Side-chain substitutions in an antibody against a Mesotoga AB hydrolase-1 domain-containing protein

This site asks a binder to handle charged side chains, hydrophobic patches and exposed backbone side by side. Covering a polar group costs it its water, so close packing has to come with suitable hydrogen-bond partners. The target is an AB hydrolase-1 domain-containing protein from an unclassified Mesotoga, and the binder is an antibody Fv. Every structure and binding effect described here is computed, not measured.

Target sequence: MKNSVLAVIALLSTSLFAQDVPELYSAPVKKVQVGEIEMAYKVFGKGSPLLMIAGYGSPLESWDPYVVSALSKEFTVIVFDNRGIGRSTTSNATPSIELFAKGAADLVRTIGFEKVSVMG

Starting heavy and light chains: VH: EVQLVQSGAEVKKPGESLKISCKGSGYDITEHLIGWVRQMPGEGLEWLGIISTQADQTKYSPSFQGQVTISVDKSINTAYLHWSSLKASDTAMYFCAREEYIPLDYYDNEYVADPWGQGTLVTVSS VL: EIQMTQSPSTLSASVGDRVTITCRASQSITERLAWYQQKPGKAPKLLIYKASTLQSGVPSRFSASGSGTEFTLTISGLQPDDFATYYCQQADYNSFAFGQGTKVEIK

Predicted complex (target, then binder):
């Protein structure tokens, strides 16, 4: 009796939850060391890799979840918090466009992507 | 502890195929590249190829292009080396290794192999 | 494709000796060079990356230098655990060429 009830509840719970939450929010946050900082990111979807670079100062949750969901049907989407944003750490390096670009390139190479498409 | 665990030793005949597994333990193999290296008896290390496990992109040594296939099954955290038609000269120890990206100045880059799998001895004889 | 040439192929040494192994690249590889140690029947072990940076846990008796086309690995005060074969490797996504190896044997 106990096992049967738990199995039914678990199956219903997981099914309903998965259908209702956009993957941008439900995908697990991963963290990885990139040089001297730790960068937070999410990877989900299927297809060619697509790196999505949010506007300056914007965390990865700033994207429209429905746009990201549509893209994730055709692309493996990579979203991240740049240095000093959201769940990512920073260093004493002077901020610059070059530093942000290098950080993004280093992240994707660290997590196993050699070439990605980019959108911003 | 990050480890790569390879499938066991194999004894093969010429013309047979080979599929070696390399299972990641303690990390997600999609977070790094996996490289494959071979070592014939009494000889040095020969790089075979690498795979970007998340992007499913491969690069092979020109010496082995067309002889070997590298693949990954993300669902079981495992990479594979497949050799379609073995020769006696393919007798060797086969290693997988995690290729860790080392950021250098600006856009220069480096990949180093750490850790390595324990190796899979393949003997090809009549 | 870049070729890596090590010398010597074999060297005999005693505990306490200072030994030097050289590695030459056929073209400049900047600092993209790694050194590995391998004992019989075992997988290689990373010793040095970025031409001169010791991997965590590697004893300080190991040192390395070089850039461009010429690289050296030095063991100062050889210990019994150091009798092994050493490989240099171009550590670049475009080519992962290994040197032929240098066997360090007990005299």
């Amino acid at each position: 009796m106990k096992n049967s009830v738990l199995a039914v509840i678990a199956l219903l719970s997981t099914s309903l939850f998965a259908q209702d939450v956009p993957e941008l929010y439900s995908a697990p946050v991963k963290k990885v060391q990139v040089g001297e900082i730790e960068m937070a990111y999410k990877v989900f979807g299927k297809g060619s890799p697509l790196l999505m670079i949010a506007g300056y100062g914007s965390p990865l949750e700033s994207w429209d979840p429905y746009v990201v969901s549509a893209l994730s049907k055709e692309f493996t989407v990579i979203v991240f918090d740049n240095r000093g944003i959201g769940r990512s750490t920073t260093s004493n390096a002077t901020p610059s466009i070059e530093l942000f670009a290098k950080g993004a390139a280093d992240l994707v190479r660290t997590i196993g992507f050699e070439k990605v498409s980019v959108m911003g | 502890e990050v480890q790569l665990v390879q499938s066991g030793a194999e004894v093969k005949k010429p013309g047979e195929s080979l599929k070696i597994s390399c299972k990641g333990s303690g990390y997600d193999i999609t977070e790094h590249l996996i490289g494959w290296v071979r070592q014939m008896p009494g000889e040095g290390l020969e790089w075979l190829g690498i795979i970007s496990t998340q992007a499913d992109q491969t690069k092979y040594s020109p010496s082995f292009q067309g002889q070997v296939t590298i693949s990954v099954d993300k669902s079981i955290n495992t990479a594979y080396l497949h050799w379609s038609s073995l020769k006696a000269s393919d007798t060797a120890m086969y290693f997988c290794a995690r290729e860790e990206y080392i950021p250098l100045d600006y856009y220069d880059n480096e990949y180093v192999a750490d850790p390595w799998g324990q190796g899979t001895l393949v003997t090809v004889s009549s | 494709e870049i070729q890596m040439t090590q010398s010597p192929s074999t060297l005999s040494a005693s505990v306490g000796d200072r030994v030097t192994i050289t590695c030459r690249a056929s073209q400049s590889i900047t600092e993209r060079l790694a050194w590995y140690q391998q004992k019989p029947g075992k997988a290689p072990k990373l010793l040095i990356y970025k031409a001169s940076t010791l991997q965590s846990g590697v004893p300080s008796r190991f040192s390395a230098s070089g850039s461009g086309t010429e690289f050296t690995l030095t063991i100062s005060g050889l210990q019994p655990d150091d009798f092994a074969t050493y490989y240099c490797q171009q550590a670049d996504y475009n080519s992962f060429a290994f040197g032929q190896g240098t066997k360090v044997e007990i005299k």

Numbering is sequential along each chain. Antibody residues are marked heavy or light, and each variant is built on the baseline, the best design so far.

At the start, heavy Asp28 forms a salt bridge with target Lys30. Heavy CDR-H2 covers target Val43, Gly112 and Phe113, CDR-H3 lies along the target helix carrying Lys102, Asp106 and Arg109, and light Tyr93 rests against target Glu114.

In silico, heavy T30N with heavy Y111N should lower affinity. Heavy Thr30 in CDR-H1 only grazes target Ile111, as heavy Tyr111 in CDR-H3 does target Arg109. The variant has no reliable docking arrangement, and such light contacts do not explain the loss. The baseline stays.

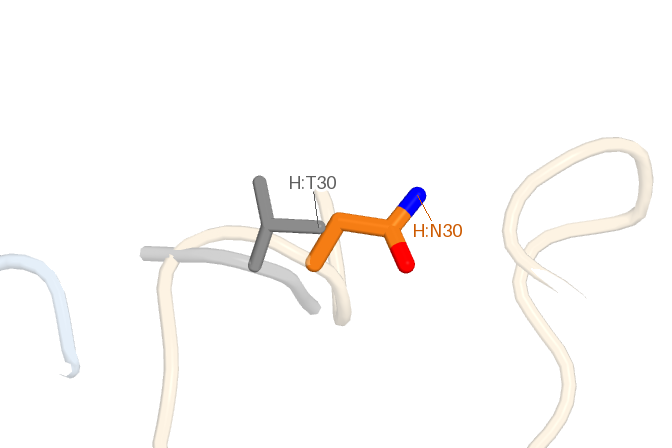
Heavy T30N, overlaid on the earlier pose with no target residue near enough to draw; close-ups show old side chains in gray, new ones in orange and target residues in blue. The close-ups each come from a single predicted structure, whose polar contacts are dashed; the text follows the consensus of the predictions, so the two can differ.

Following heavy Y106F and heavy E110F, both in CDR-H3, the antibody is predicted to bind more strongly. Heavy Tyr106 hardly reaches target Lys102, whereas phenylalanine packs against both target Ala101 and Lys102. Without its hydroxyl, the ring may sit more comfortably on their aliphatic carbons. Heavy Tyr101 also gains a hydrogen bond to target Arg109. Neither residue at heavy 110 makes a lasting target contact, but an indirect contribution remains possible. Both substitutions enter the baseline.

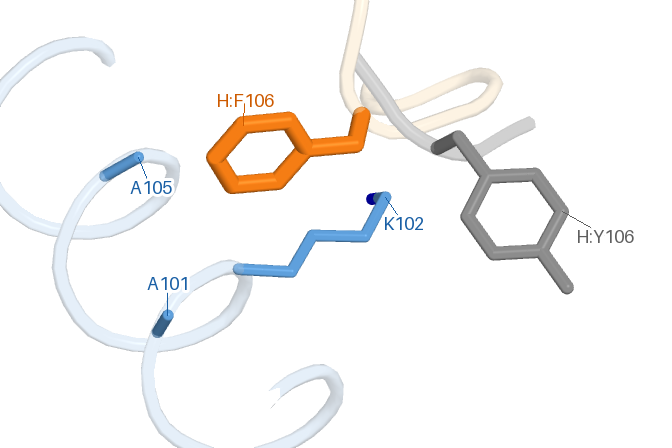
Heavy Y106F beside target Ala101, Lys102 and Ala105.

The computed outcome of heavy E31F is a large loss of binding. Heavy Glu31 in CDR-H1 brushes target Tyr41, Thr110, Ile111 and Gly112, and with phenylalanine the complex no longer settles convincingly. A rigid ring may be too bulky here, and it cannot satisfy nearby polar groups. The substitution is dropped.

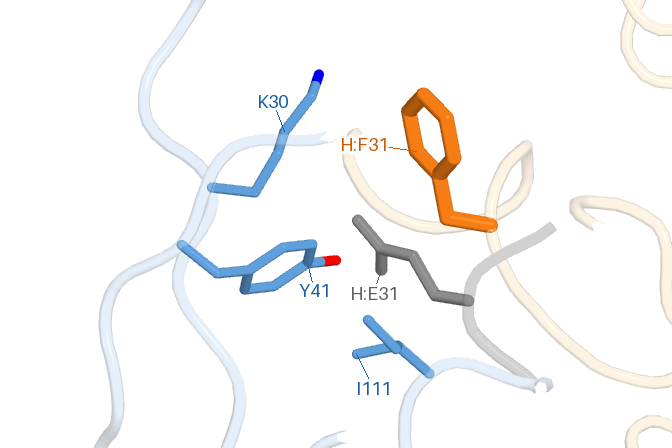
Heavy E31F near target Lys30, Tyr41 and Ile111.

For predicted binding, heavy E31N is highly beneficial. In place of glutamate's glancing contacts, asparagine hydrogen-bonds to target Tyr41 and the backbone of target Lys31, and packs against target Val32. A short, neutral amide that both donates and accepts hydrogen bonds seems well matched to this strand. Elsewhere, heavy Tyr111 gains a bond to the backbone of target Arg109, while heavy Asn109 loses its bond and packing with that arginine. Heavy Asn31 joins the baseline.

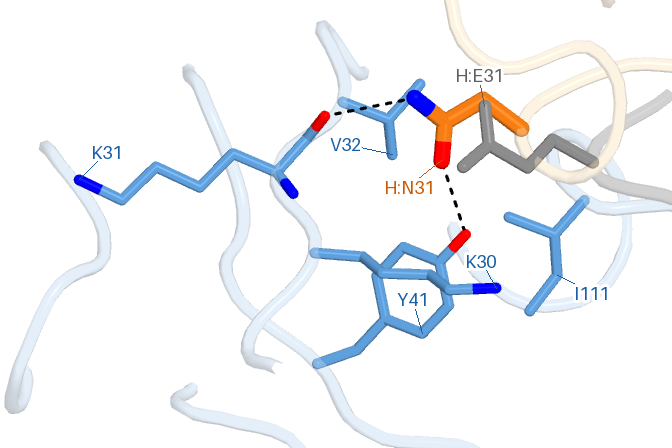
Heavy E31N with target Lys30, Lys31, Val32, Tyr41 and Ile111.

The variant with heavy Y101L and heavy Y111K is expected to bind much less tightly than the baseline. Heavy Tyr101 in CDR-H3 hydrogen-bonds to target Asp106 and Arg109 and packs against both, as well as target Thr110. Leucine has no polar tip, and lysine at heavy 111 could bring positive charge near the arginine. No dependable pose emerges, either change could be responsible, and neither is kept.

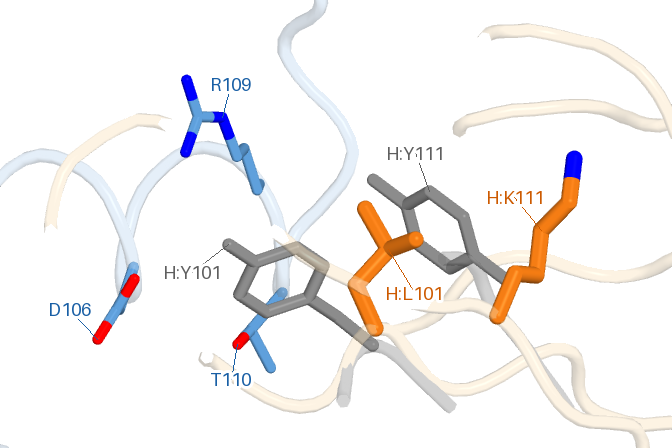
Heavy Y101L and Y111K, overlaid on the earlier pose, with target Asp106, Arg109 and Thr110.

The heavy Q54E variant's modelled binding falls far short of the baseline's. Heavy Gln54 in CDR-H2 lies against target Val43 and Phe113, while the glutamate version cannot be placed with confidence. The two side chains have nearly the same shape, so the likely problem is a charge pressed against hydrophobic surface, perhaps along with the loss of a hydrogen-bond donor. Glutamine stays.

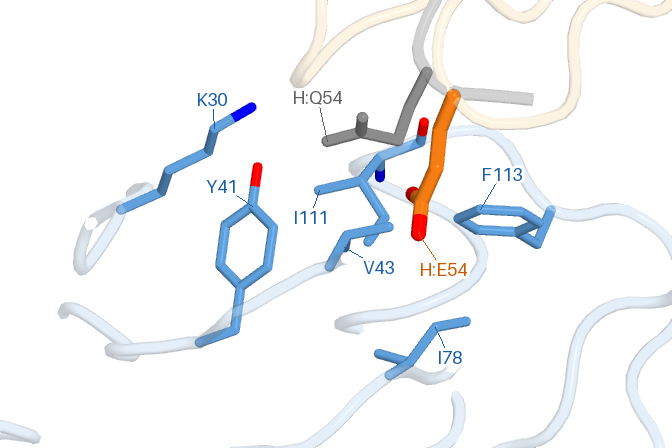
Heavy Q54E, overlaid on the earlier pose, near target Tyr41, Val43 and Phe113.

In silico, heavy F106E with heavy Y111Q should sharply lower affinity. Heavy Phe106 covers target Ala101 and Lys102, its backbone bonding to target Arg109, and heavy Tyr111 bonds to that arginine's backbone. With both rings gone, the docking becomes uncertain. Glutamate probably makes a poor cover for aliphatic surface, even near a lysine, though its effect is not isolated. The baseline is unchanged.

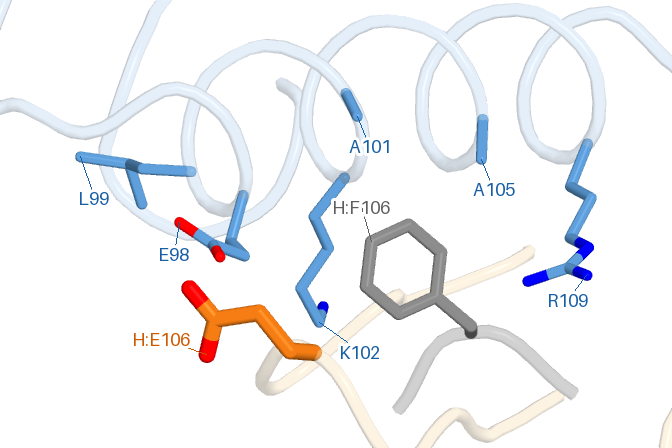
Heavy F106E, overlaid on the earlier pose, near target Ala101, Lys102, Ala105 and Arg109.

Following heavy Y101Q, the antibody is predicted to bind far more weakly. Glutamine can form hydrogen bonds, yet no credible pose replaces the tyrosine's hold on target Asp106, Arg109 and Thr110. This single substitution suggests that polarity alone is insufficient and that the ring's reach and flat surface matter. Tyrosine is retained.

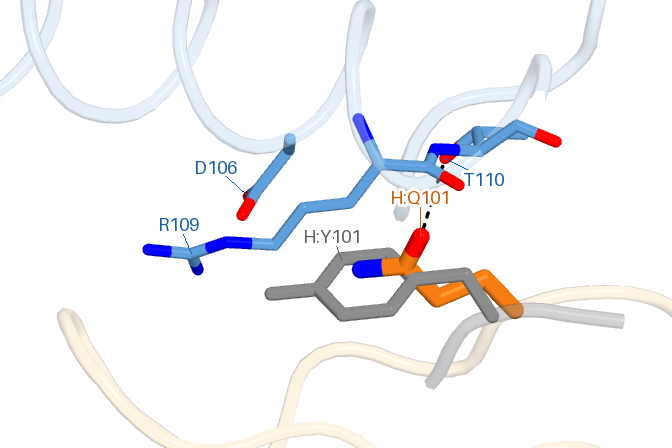
Heavy Y101Q facing target Asp106, Arg109 and Thr110.

The computed outcome of heavy Y101A with heavy D105E is a steep loss of binding. Alanine removes both ring and hydroxyl, while glutamate lengthens a CDR-H3 residue that only skims target Lys102 and Arg109. The complex is poorly defined. Losing the tyrosine could account for this, leaving the glutamate's own effect unknown. Neither is carried forward.

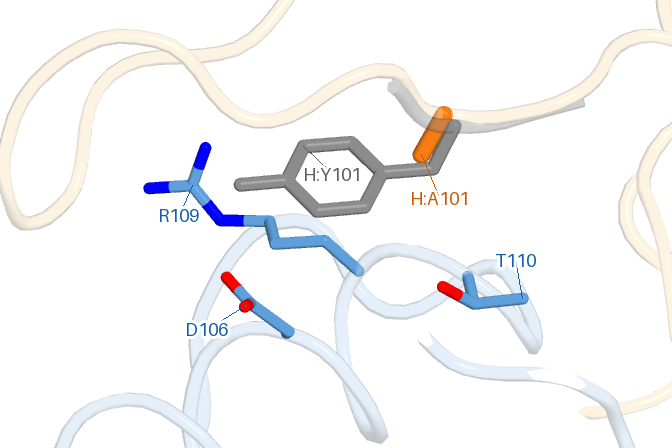
Heavy Y101A with target Asp106, Arg109 and Thr110.

For predicted binding, heavy Y101V with heavy P103V is severely detrimental. Valine is short and cannot reproduce the tyrosine's side-chain hydrogen bonds. Heavy Pro103 packs against target Asp106, and replacing it may also loosen CDR-H3. The variant finds no trustworthy position on the target, and both substitutions are discarded.

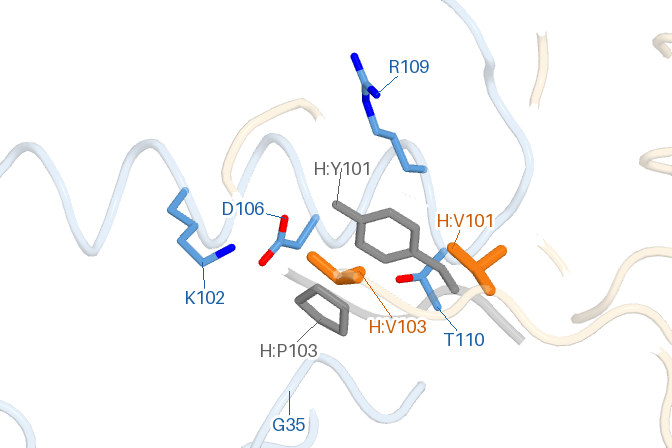
Heavy Y101V and P103V near target Lys102, Asp106, Arg109 and Thr110.

The variant with heavy N31E and light N94Q is expected to bind far less tightly than the baseline. The restored glutamate gives up the asparagine's two hydrogen bonds and its packing, merely brushing target Lys31, Thr110 and Ile111. Light 94, in CDR-L3, grazes target Glu114 with either amide. Heavy Asn109 regains its bond to target Arg109, evidently without compensating. The earlier single substitution points to heavy 31 as the main cause, and the baseline stands.

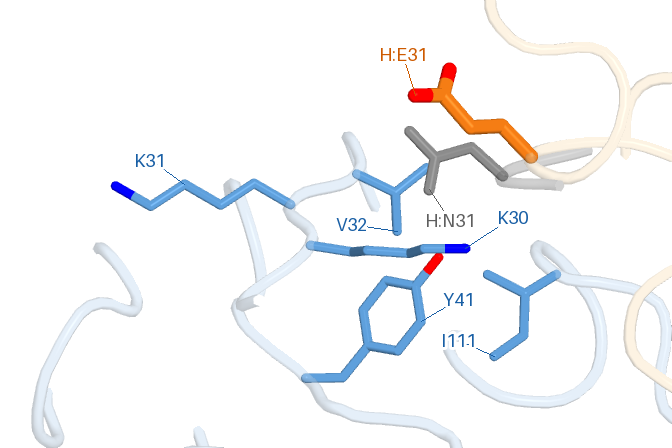
Heavy N31E with target Lys30, Lys31, Val32, Tyr41 and Ile111.

With heavy Y101Q and light Y93R, modelled binding greatly underperforms the baseline. Light Tyr93 in CDR-L3 packs against target Glu114, where arginine could in principle form a salt bridge, but no reliable pose shows one. Heavy Y101Q is already damaging alone, so the result says only that arginine does not rescue it. Both tyrosines stay.

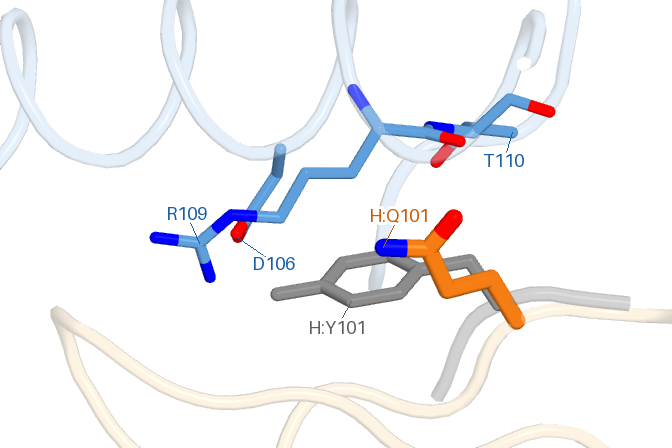
Heavy Y101Q beside target Asp106, Arg109 and Thr110.

In silico, heavy S52Q with heavy N109Y should raise affinity. Heavy Ser52 in CDR-H2 packs on target Gly112 and bonds to its backbone. The longer glutamine bonds instead to the backbone of target Ile111 and covers both Gly112 and Phe113. In CDR-H3, heavy Tyr109 packs against target Arg109, which the asparagine scarcely reaches; aromatic rings often lie well against arginine.

The neighbours adjust too. Heavy Phe106 gains packing with target Ala105, and light Tyr93 bonds to the backbone of target Gly112. Three contacts disappear: heavy Gln54 with target Phe113, heavy Pro103 with target Asp106, and the bond from heavy Tyr101 to target Arg109. The credit cannot be divided between the substitutions, and both enter the baseline.

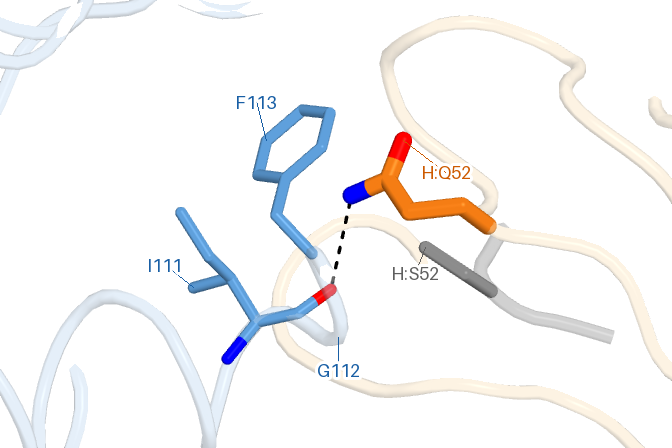
Heavy S52Q against target Ile111, Gly112 and Phe113.

Following heavy L33F, the antibody is predicted to bind much more weakly. Both side chains at this CDR-H1 position pack against target Gly112. Heavy Gln54 gains a bond to target Tyr41 and packing with target Phe113, while light Tyr93 loses its bond to the target Gly112 backbone. The larger ring may crowd this loop, though the contacts do not fully explain so large a loss. Leucine remains.

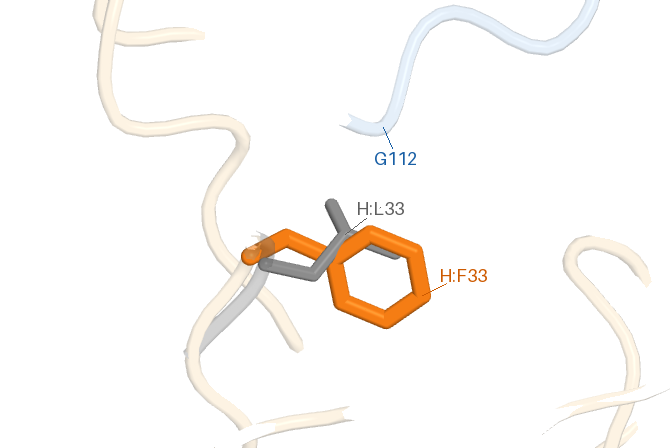
Heavy L33F next to target Gly112.

The computed outcome of heavy Y109D with heavy Y111E is a major loss of binding. Both tyrosines pack against target Arg109, and heavy Tyr111 also bonds to its backbone. Neither acid pairs with that arginine. Instead the antibody docks differently, with heavy Asp109 forming salt bridges to target Lys31 and Arg87 and heavy Glu111 making no steady contact. Opposite charge appears to be a poor replacement for aromatic packing here, and the baseline holds.

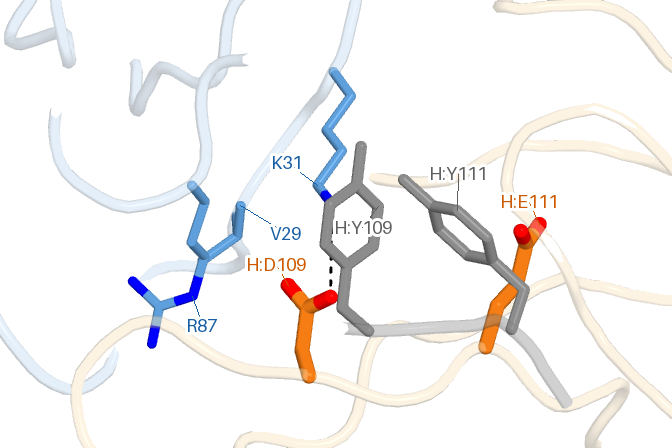
Heavy Y109D and Y111E, with the old binder overlaid on the new pose, near target Val29, Lys31 and Arg87.

For predicted binding, heavy Q52G with light Y93S is strongly detrimental. Heavy Gly52 only grazes target Gly112, and light Ser93 only grazes target Glu114. Gone are their hydrogen bonds to the target Ile111 and Gly112 backbones and their packing on target Phe113. A new salt bridge from heavy Lys59 to target Glu114 and a bond from heavy Gln54 to target Tyr41 do not make up the difference. The small residues probably leave this loop poorly covered, and neither is kept.

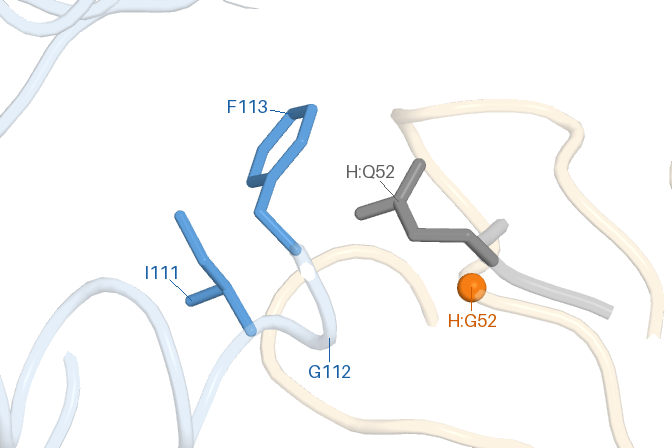
Heavy Q52G with target Ile111, Gly112 and Phe113.

The best design overall carries heavy E31N, S52Q, Y106F, N109Y and E110F, with the light chain unchanged. It has a confidently modelled interface and is predicted to bind far better than the starting antibody.

Final sequences: VH: EVQLVQSGAEVKKPGESLKISCKGSGYDITNHLIGWVRQMPGEGLEWLGIIQTQADQTKYSPSFQGQVTISVDKSINTAYLHWSSLKASDTAMYFCAREEYIPLDFYDYFYVADPWGQGTLVTVSS VL: EIQMTQSPSTLSASVGDRVTITCRASQSITERLAWYQQKPGKAPKLLIYKASTLQSGVPSRFSASGSGTEFTLTISGLQPDDFATYYCQQADYNSFAFGQGTKVEIK

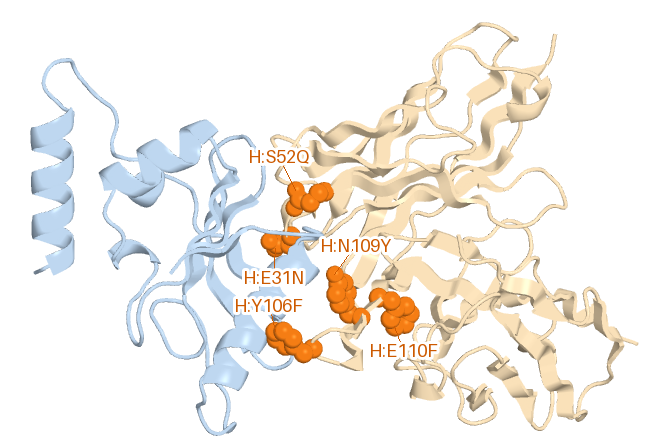
The whole final complex, with the target pale blue, the binder pale orange and side chains that differ from the start as orange spheres.

The predictions favor neutral amides against the target's strands and loop backbone. Heavy Asn31, pairing with target Lys31 and Tyr41, is the clearest single gain. Heavy Gln54 suits target Val43, and heavy Gln52 and light Tyr93 together cover the loop from target Ile111 to Glu114, with heavy Leu33 on Gly112. Heavy Asp28 keeps its salt bridge to target Lys30, although its importance is untested.

Along the helix, the predictions favor aromatic rings. Heavy Tyr101 has the firmest support, bonding to target Asp106 while packing across the helix. Heavy Phe106 covers target Lys102 and Ala105, and heavy Tyr109 and Tyr111 lie against target Arg109, though these three are supported only by paired substitutions. The changes to avoid are glutamate at heavy 31 or 54, phenylalanine at heavy 31 or 33, losing heavy Tyr101, shrinking heavy 52 and light 93 together, and trading these CDR-H3 rings for acids simply because the target has positive charges nearby.